# Mutating a minibinder against a PqqD family protein

The surface covered by this binder, on a PqqD family protein from *Ructibacterium gallinarum*, combines a strand available for backbone pairing with a patch of aliphatic and aromatic side chains, bordered by charged residues. All structures and binding effects described here were predicted by computation, and none was measured.

Target sequence: MENDGSMRRATEERGMALRIKHGFILKEIAGEYYAIPVDESYESFGAMIALNETGAFLWQELETECSVSALQEALVKKYGIEDALAGKAVQGFLDSLREKSLLEGEAR

Starting binder, 91 residues: PPLEEFGPGGGPPEEEFPPELERILKIKDPEELEKAAEKFLDEIKENPEDEERARKFAIALRRIIRESDDEEVRAVALRILRMLVYFYLRQ

Predicted starting complex, target first:
């Protein structure tokens, strides 16, 4: 019973269709990555986000609907890291997006 | 509020800085920092093709934002970083 419930929750989270909210554009500017509000007014730059290389990669994947499992698999393929490490990286990144209300498609 | 830095590992990359940026990293007075950083930004705007220099400037500013314990110093560095990014976006 307990194992079945835990397995279902992990499967449901991996199968959710997630994406970045509209309103940002990812740019590489002088060799560094930033997510910038699309109206590009100087005043809106208060919402600018700096991203490291891995963060920019995950951001790009989330510009279309994507599952947690797809993000995790993409990290494993791109960086050759262990599945557990990729899972932690994905969860940490998604948590950051949720904290700033930047993620759509979250489970209820 | 400080600049959000997203991604596994977090924070700006390790970087070797030219002497002028090493000096800027040591400035503790917000007004002195603003003056030095605005001058550096003006030099970048005169030669925007030197993107390596602009990249190092961005990294230095992000380090100040992350590491300084002076809120006014962090605010100056953040403002200048936004001006740098805005300049390149409008190129």
């Amino acid at each position: 019973m307990e194992n079945d419930g835990s397995m279902r929750r992990a499967t449901e989270e991996r199968g959710m269709a997630l994406r970045i909210k509209h309103g940002f554009i990812l740019k590489e500017i002088a060799g560094e990555y930033y997510a910038i509000p699309v109206d590009e007014s100087y005043e809106s730059f208060g919402a600018m986000i700096a991203l490291n290389e891995t963060g920019a990669f995950l951001w790009q994947e989330l510009e279309t609907e994507c599952s947690v499992s797809a993000l995790q698999e993409a990290l494993v393929k791109k960086y050759g890291i262990e599945d557990a490490l990729a899972g932690k990286a994905v969860q940490g990144f998604l948590d950051s997006l949720r904290e700033k209300s930047l993620l759509e498609g979250e489970a209820r | 509020p400080p600049l959000e830095e997203f991604g596994p590992g977090g924070g700006p990359p390790e970087e070797e800085f030219p002497p002028e940026l090493e000096r800027i990293l040591k400035i503790k007075d917000p007004e002195e920092l603003e003056k030095a950083a605005e001058k550096f930004l003006d030099e970048i705007k005169e030669n925007p093709e030197d993107e390596e220099r602009a990249r190092k400037f961005a990294i230095a500013l992000r380090r100040i934002i992350r590491e300084s314990d002076d809120e006014e110093v962090r605010a100056v560095a953040l403002r200048i970083l936004r001006m740098l990014v805005y300049f390149y976006l409008r190129q």

The binder's first strand paired with target A50 and N52. Its third helix lay against target A30 through E32, and its fourth covered target I29, Y34, I36, Y42, F45 and M48. Each candidate was made from the current lead, the best design so far, and compared with it.

## E4->D/R82->T/V85->W/Y86->D

E4->D/R82->T/V85->W/Y86->D ranked far worse than the start. Binder E4 had formed a salt bridge with target K100, while the other mutated residues had surrounded target F45. No reliable pose emerged, so the shorter acid, the bulky tryptophan and the lost packing all remained possible causes.

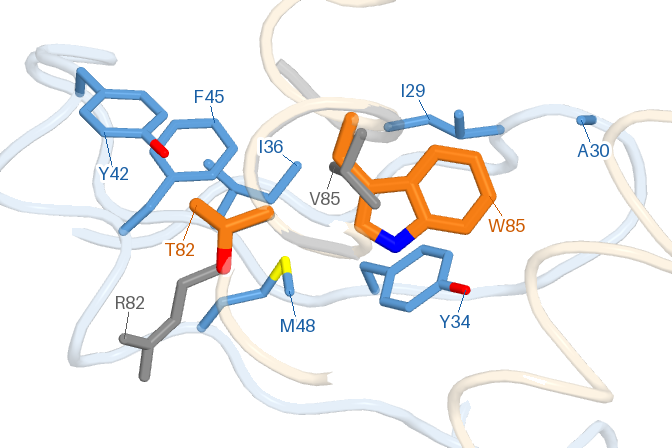
V85->W and R82->T overlaid on the earlier pose near target I29, Y34 and F45, with old side chains gray, new ones orange and target residues blue. Each close-up shows one of several predicted models, with close polar atoms joined by dashes; only those that persist from model to model count as bonds in the text.

## R62->E

R62->E alone came out far behind in the prediction. Binder R62 had made a salt bridge with target E32. The candidate could not be placed confidently, but replacing that attraction with repulsion between acids was a likely explanation.

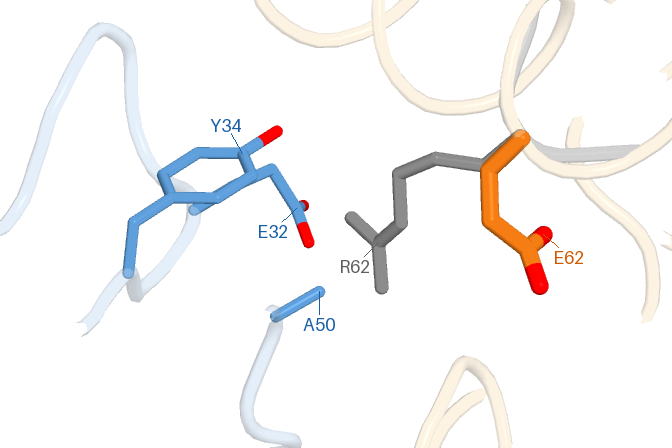
R62->E overlaid on the earlier pose, beside target E32, Y34 and A50.

## L89->A

L89->A ranked better and became the current lead. In the fourth helix, leucine had pressed against target K27, I36 and F45, whereas alanine only grazed target I25, K27 and I36. Binder E4 and E51 gained hydrogen bonds to the backbones of target M48 and A30, respectively, although binder F6 lost its bond to target N52. The smaller side chain may have let the binder settle differently.

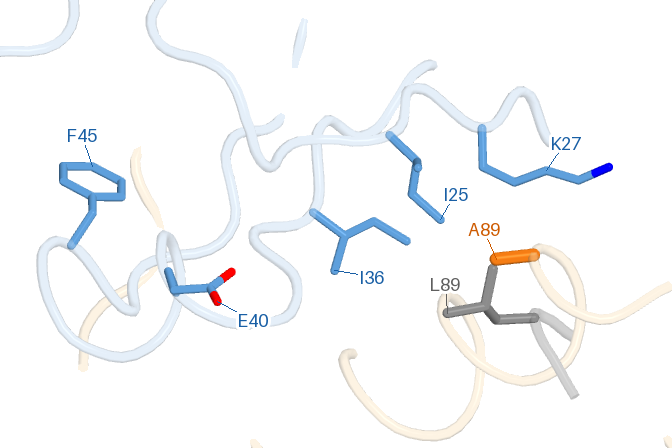
L89->A with target I25, K27, I36 and F45.

## E4->F/F6->T/R55->I/R62->W

With E4->F/F6->T/R55->I/R62->W, the candidate fell far behind. In the lead, binder F6 nestled among target I49, L51, L97 and L102, and binder R55 and R62 both met target E32. The new pose was uncertain, but threonine offered less nonpolar surface, and neither arginine replacement could complement an acid.

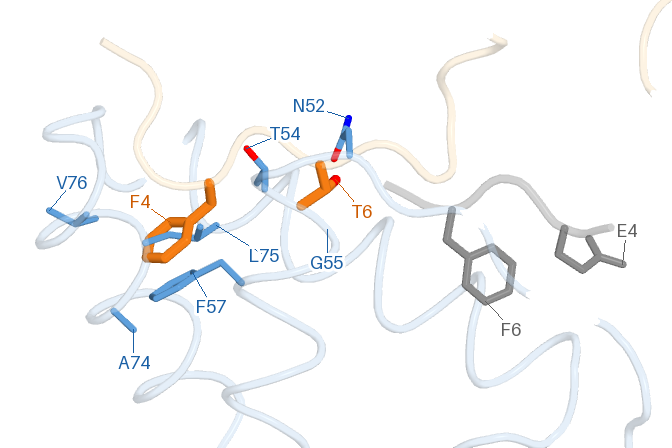
E4->F and F6->T overlaid on the earlier pose, with target N52, T54 and F57.

## A54->V/R55->I

A54->V/R55->I ranked far worse. Binder A54 had skimmed target I29, and binder R55 had rested on target A30 and E32. No dependable pose remained to inspect. Beta-branched residues tend to suit helices poorly, and losing a positive charge near target E32 may also have mattered.

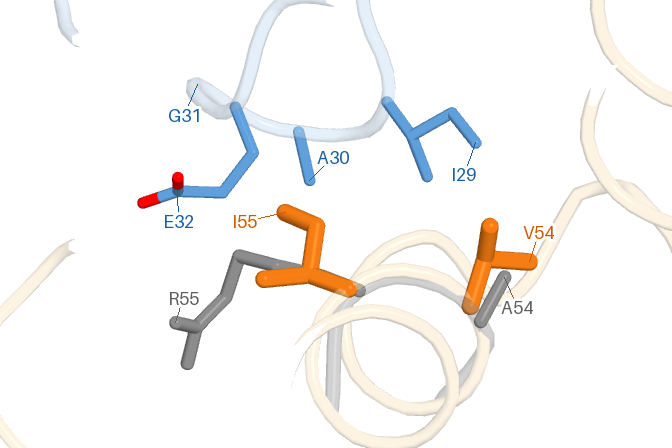
A54->V and R55->I overlaid on the earlier pose, near target I29 through E32.

## L3->G/L81->K

The prediction put L3->G/L81->K far behind. Both binder leucines had leaned on target M48. Glycine made no lasting contact, while lysine reached target Y34 and formed a salt bridge with target E32 in a shifted pose. That bridge apparently could not offset the lost packing and backbone pairing at the methionine.

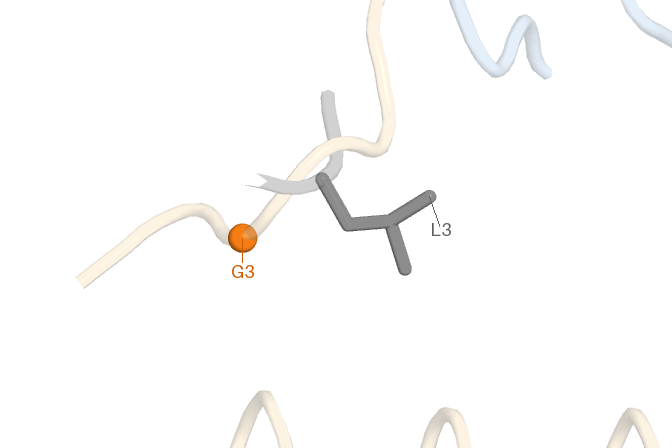
L3->G, with the old binder overlaid on the new pose.

## E4->K/P8->S/A54->Q/R82->H

E4->K/P8->S/A54->Q/R82->H ranked far worse, with no trustworthy pose. Lysine replaced the acid that had paired with target K100, possibly introducing repulsion. However, binder P8 had contacted target N52 and T54, and binder R82 target G46 and M48, so no single mutation could be blamed.

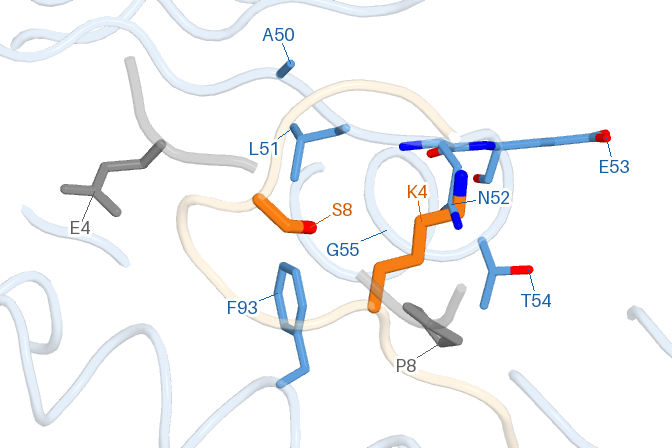
E4->K and P8->S overlaid on the earlier pose, with target A50, N52 and T54.

## L3->E

On its own, L3->E ranked worse. This strand residue left target M48 for target G55, and binder E4 lost its backbone bond to that methionine. A salt bridge appeared between binder R90 and target E40, but the result suggested that nonpolar packing at position 3 mattered more.

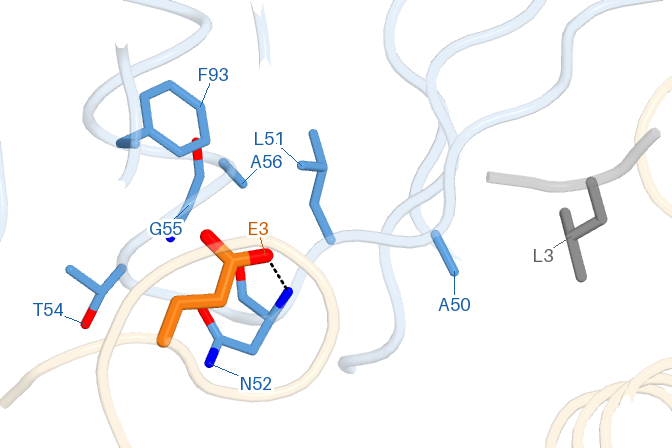
L3->E near target A50, N52 and G55, with the old binder overlaid on the new pose.

## E4->D/A54->S/R62->N/R82->H

E4->D/A54->S/R62->N/R82->H came out far behind, and its placement was unresolved. In the lead, binder R62 paired with target E32 and hydrogen-bonded to target Y34. A short, neutral asparagine probably could not do both, though the other mutations may have contributed.

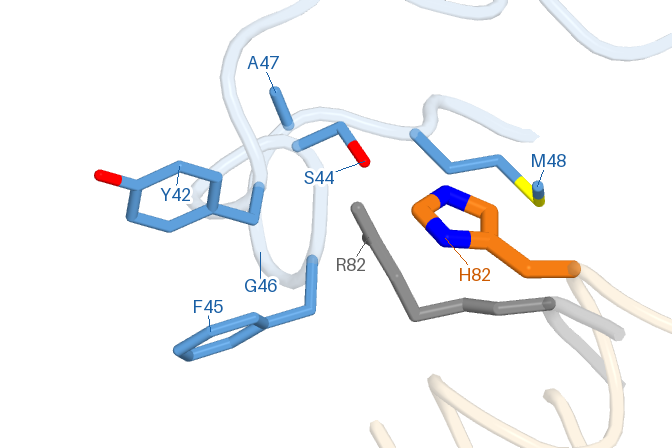
R82->H with target Y42, F45, G46 and M48.

## P8->L/G10->N

P8->L/G10->N ranked about level with the lead and was not kept. Binder residue 8 lost its backbone hydrogen bond to target N52, retained target T54 and reached target A89. Binder residue 10 gave up only a faint touch on target N52. Small gains and losses in this loop may have cancelled.

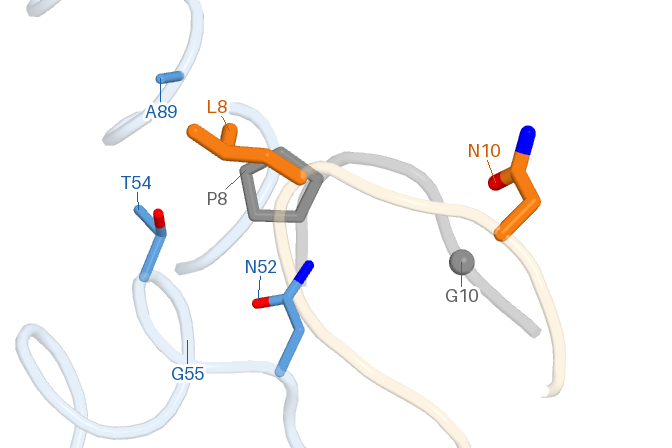
P8->L and G10->N with target N52, T54 and A89.

## L3->M/R62->K

L3->M/R62->K ranked far worse, conservative as both mutations looked. Methionine only brushed target M48 and A50. Lysine preserved the salt bridge to target E32 but lost the hydrogen bond to target Y34 and the contact with target A50. Strand pairing also diminished, suggesting that matching charge and hydrophobicity was insufficient without matching shape.

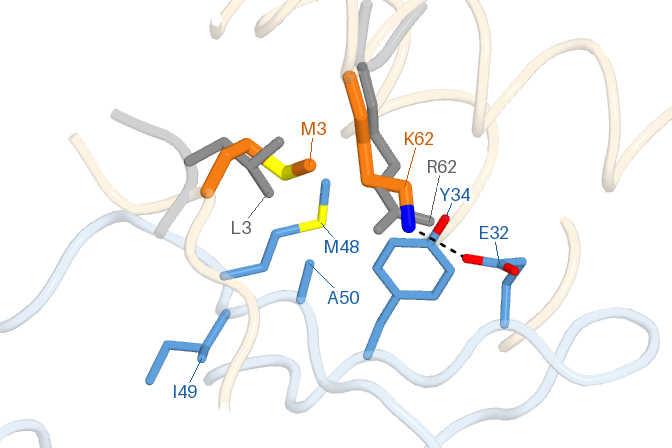
R62->K and L3->M with target E32, Y34, M48 and A50.

## P2->F/L3->I/R62->K/R82->L

P2->F/L3->I/R62->K/R82->L finished far behind in the prediction. Binder P2, L3 and R82 had all lain near target M48, and lysine again replaced the arginine facing target E32 and Y34. Without a credible pose, the contacts could not identify the cause.

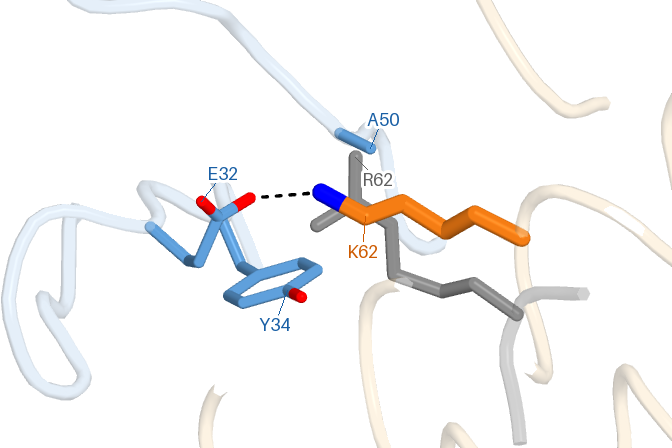
R62->K with target E32, Y34 and A50.

## P1->N/F6->L/L78->A/R82->Y

P1->N/F6->L/L78->A/R82->Y came out ahead and became the current lead, retaining A89. Binder R82 had bonded to the backbone of target G46. Tyrosine bonded instead to that of target P37 and added target I36 and Y42 to its packing on M48, plausibly suiting this nonpolar patch.

Binder L6 kept target I49 and A50 but gave up phenylalanine's other contacts, while binder N1 and A78 touched the target only lightly. Binder P2 gained backbone pairing with target M48. The improvement could be credited only to the whole set.

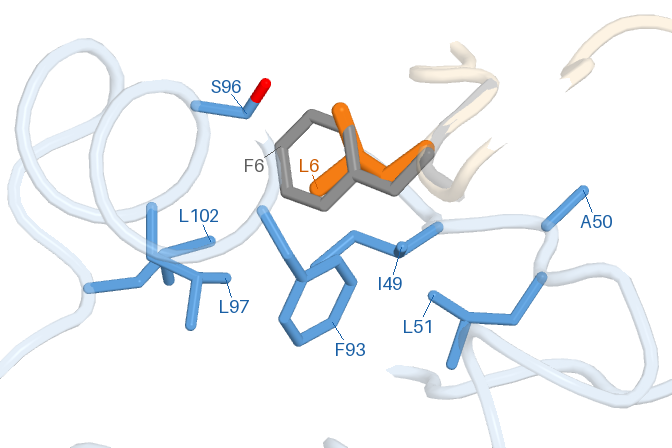
F6->L with target I49, L51, F93 and L97.

## E4->Y/I59->L

E4->Y/I59->L ranked better, and both mutations were carried forward. Tyrosine surrendered the salt bridge to target K100 but still lay against it, reached target F45 and A47, and preserved the backbone pairing. Binder L6 and G7 gained hydrogen bonds to target N52. Binder L59 met target E32 as isoleucine had, so the ring's broader packing was a plausible, unisolated explanation.

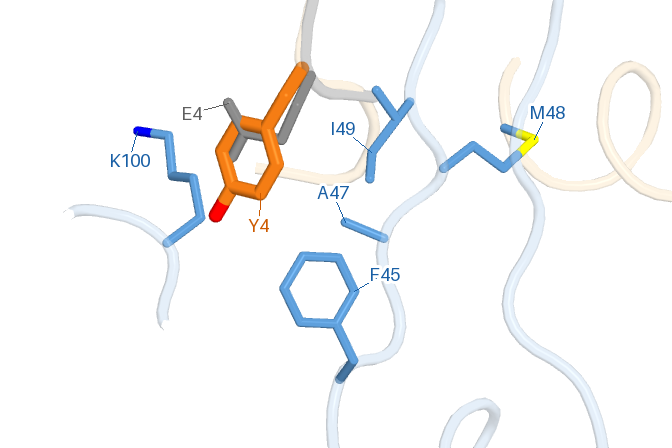
E4->Y with target F45, A47, M48 and K100.

## Y4->E/E5->K/A54->L/Y82->F

Y4->E/E5->K/A54->L/Y82->F dropped far behind. The pose shifted, and binder residue 4 lost its pairing and packing, leaving it and residue 5 merely grazing target N52. Binder L54 met target I29. Binder F82 stayed on its nonpolar patch but lacked the hydroxyl to bond with target P37. Disruption of the strand may have been the larger cost.

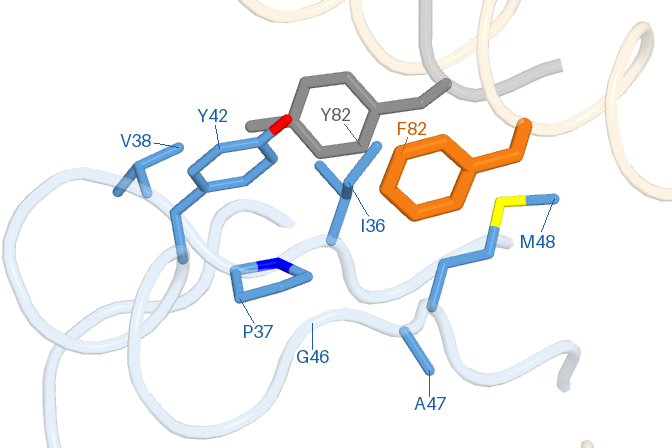
Y82->F with target I36, P37, Y42 and M48.

## Y4->R

Y4->R ranked worse. Arginine kept the backbone bonds to target M48 and A50, but lost target F45 and A47 and brought positive charge close to target K100. Reduced packing and repulsion probably both contributed.

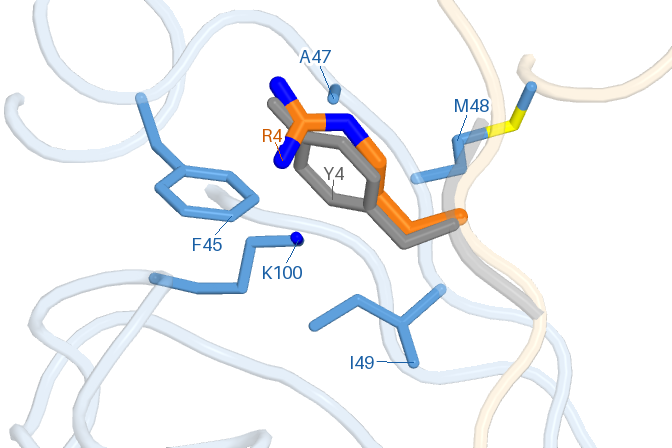
Y4->R with target F45, A47 and K100.

## The resulting design and the target's preferences

The best design carried P1->N/E4->Y/F6->L/I59->L/L78->A/R82->Y/L89->A. It ranked far better than the start, with a confidently predicted interface.

Final sequence: NPLYELGPGGGPPEEEFPPELERILKIKDPEELEKAAEKFLDEIKENPEDEERARKFALALRRIIRESDDEEVRAVAARILYMLVYFYARQ

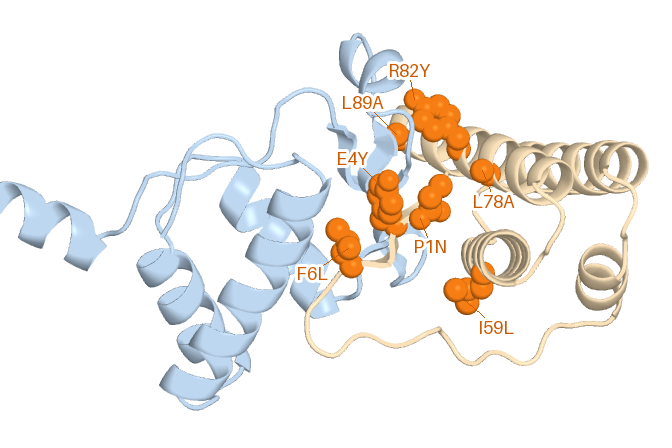
The final complex, with the target pale blue, the binder pale orange and side chains that differ from the start as orange spheres.

The predictions favored a binder whose opening segment paired with target M48, A50 and N52. Leucine suited binder position 3, beside target M48. At position 4, tyrosine beat arginine directly and replaced glutamate in an improved pair, although phenylalanine there did not rescue a heavily mutated candidate. Position 6 accommodated phenylalanine or leucine, and loop positions 8 and 10 tolerated change.

On the binder's helices, the predictions favored arginine at 62 against target E32 and Y34, and a small residue at 89. With less direct support, they favored arginine at 55, nonpolar residues at 81 and 85, and tyrosine at 82, combining ring packing with a hydrogen bond to target P37. The clearest things to avoid were an acid at binder position 3 or 62 and a positive charge beside target K100.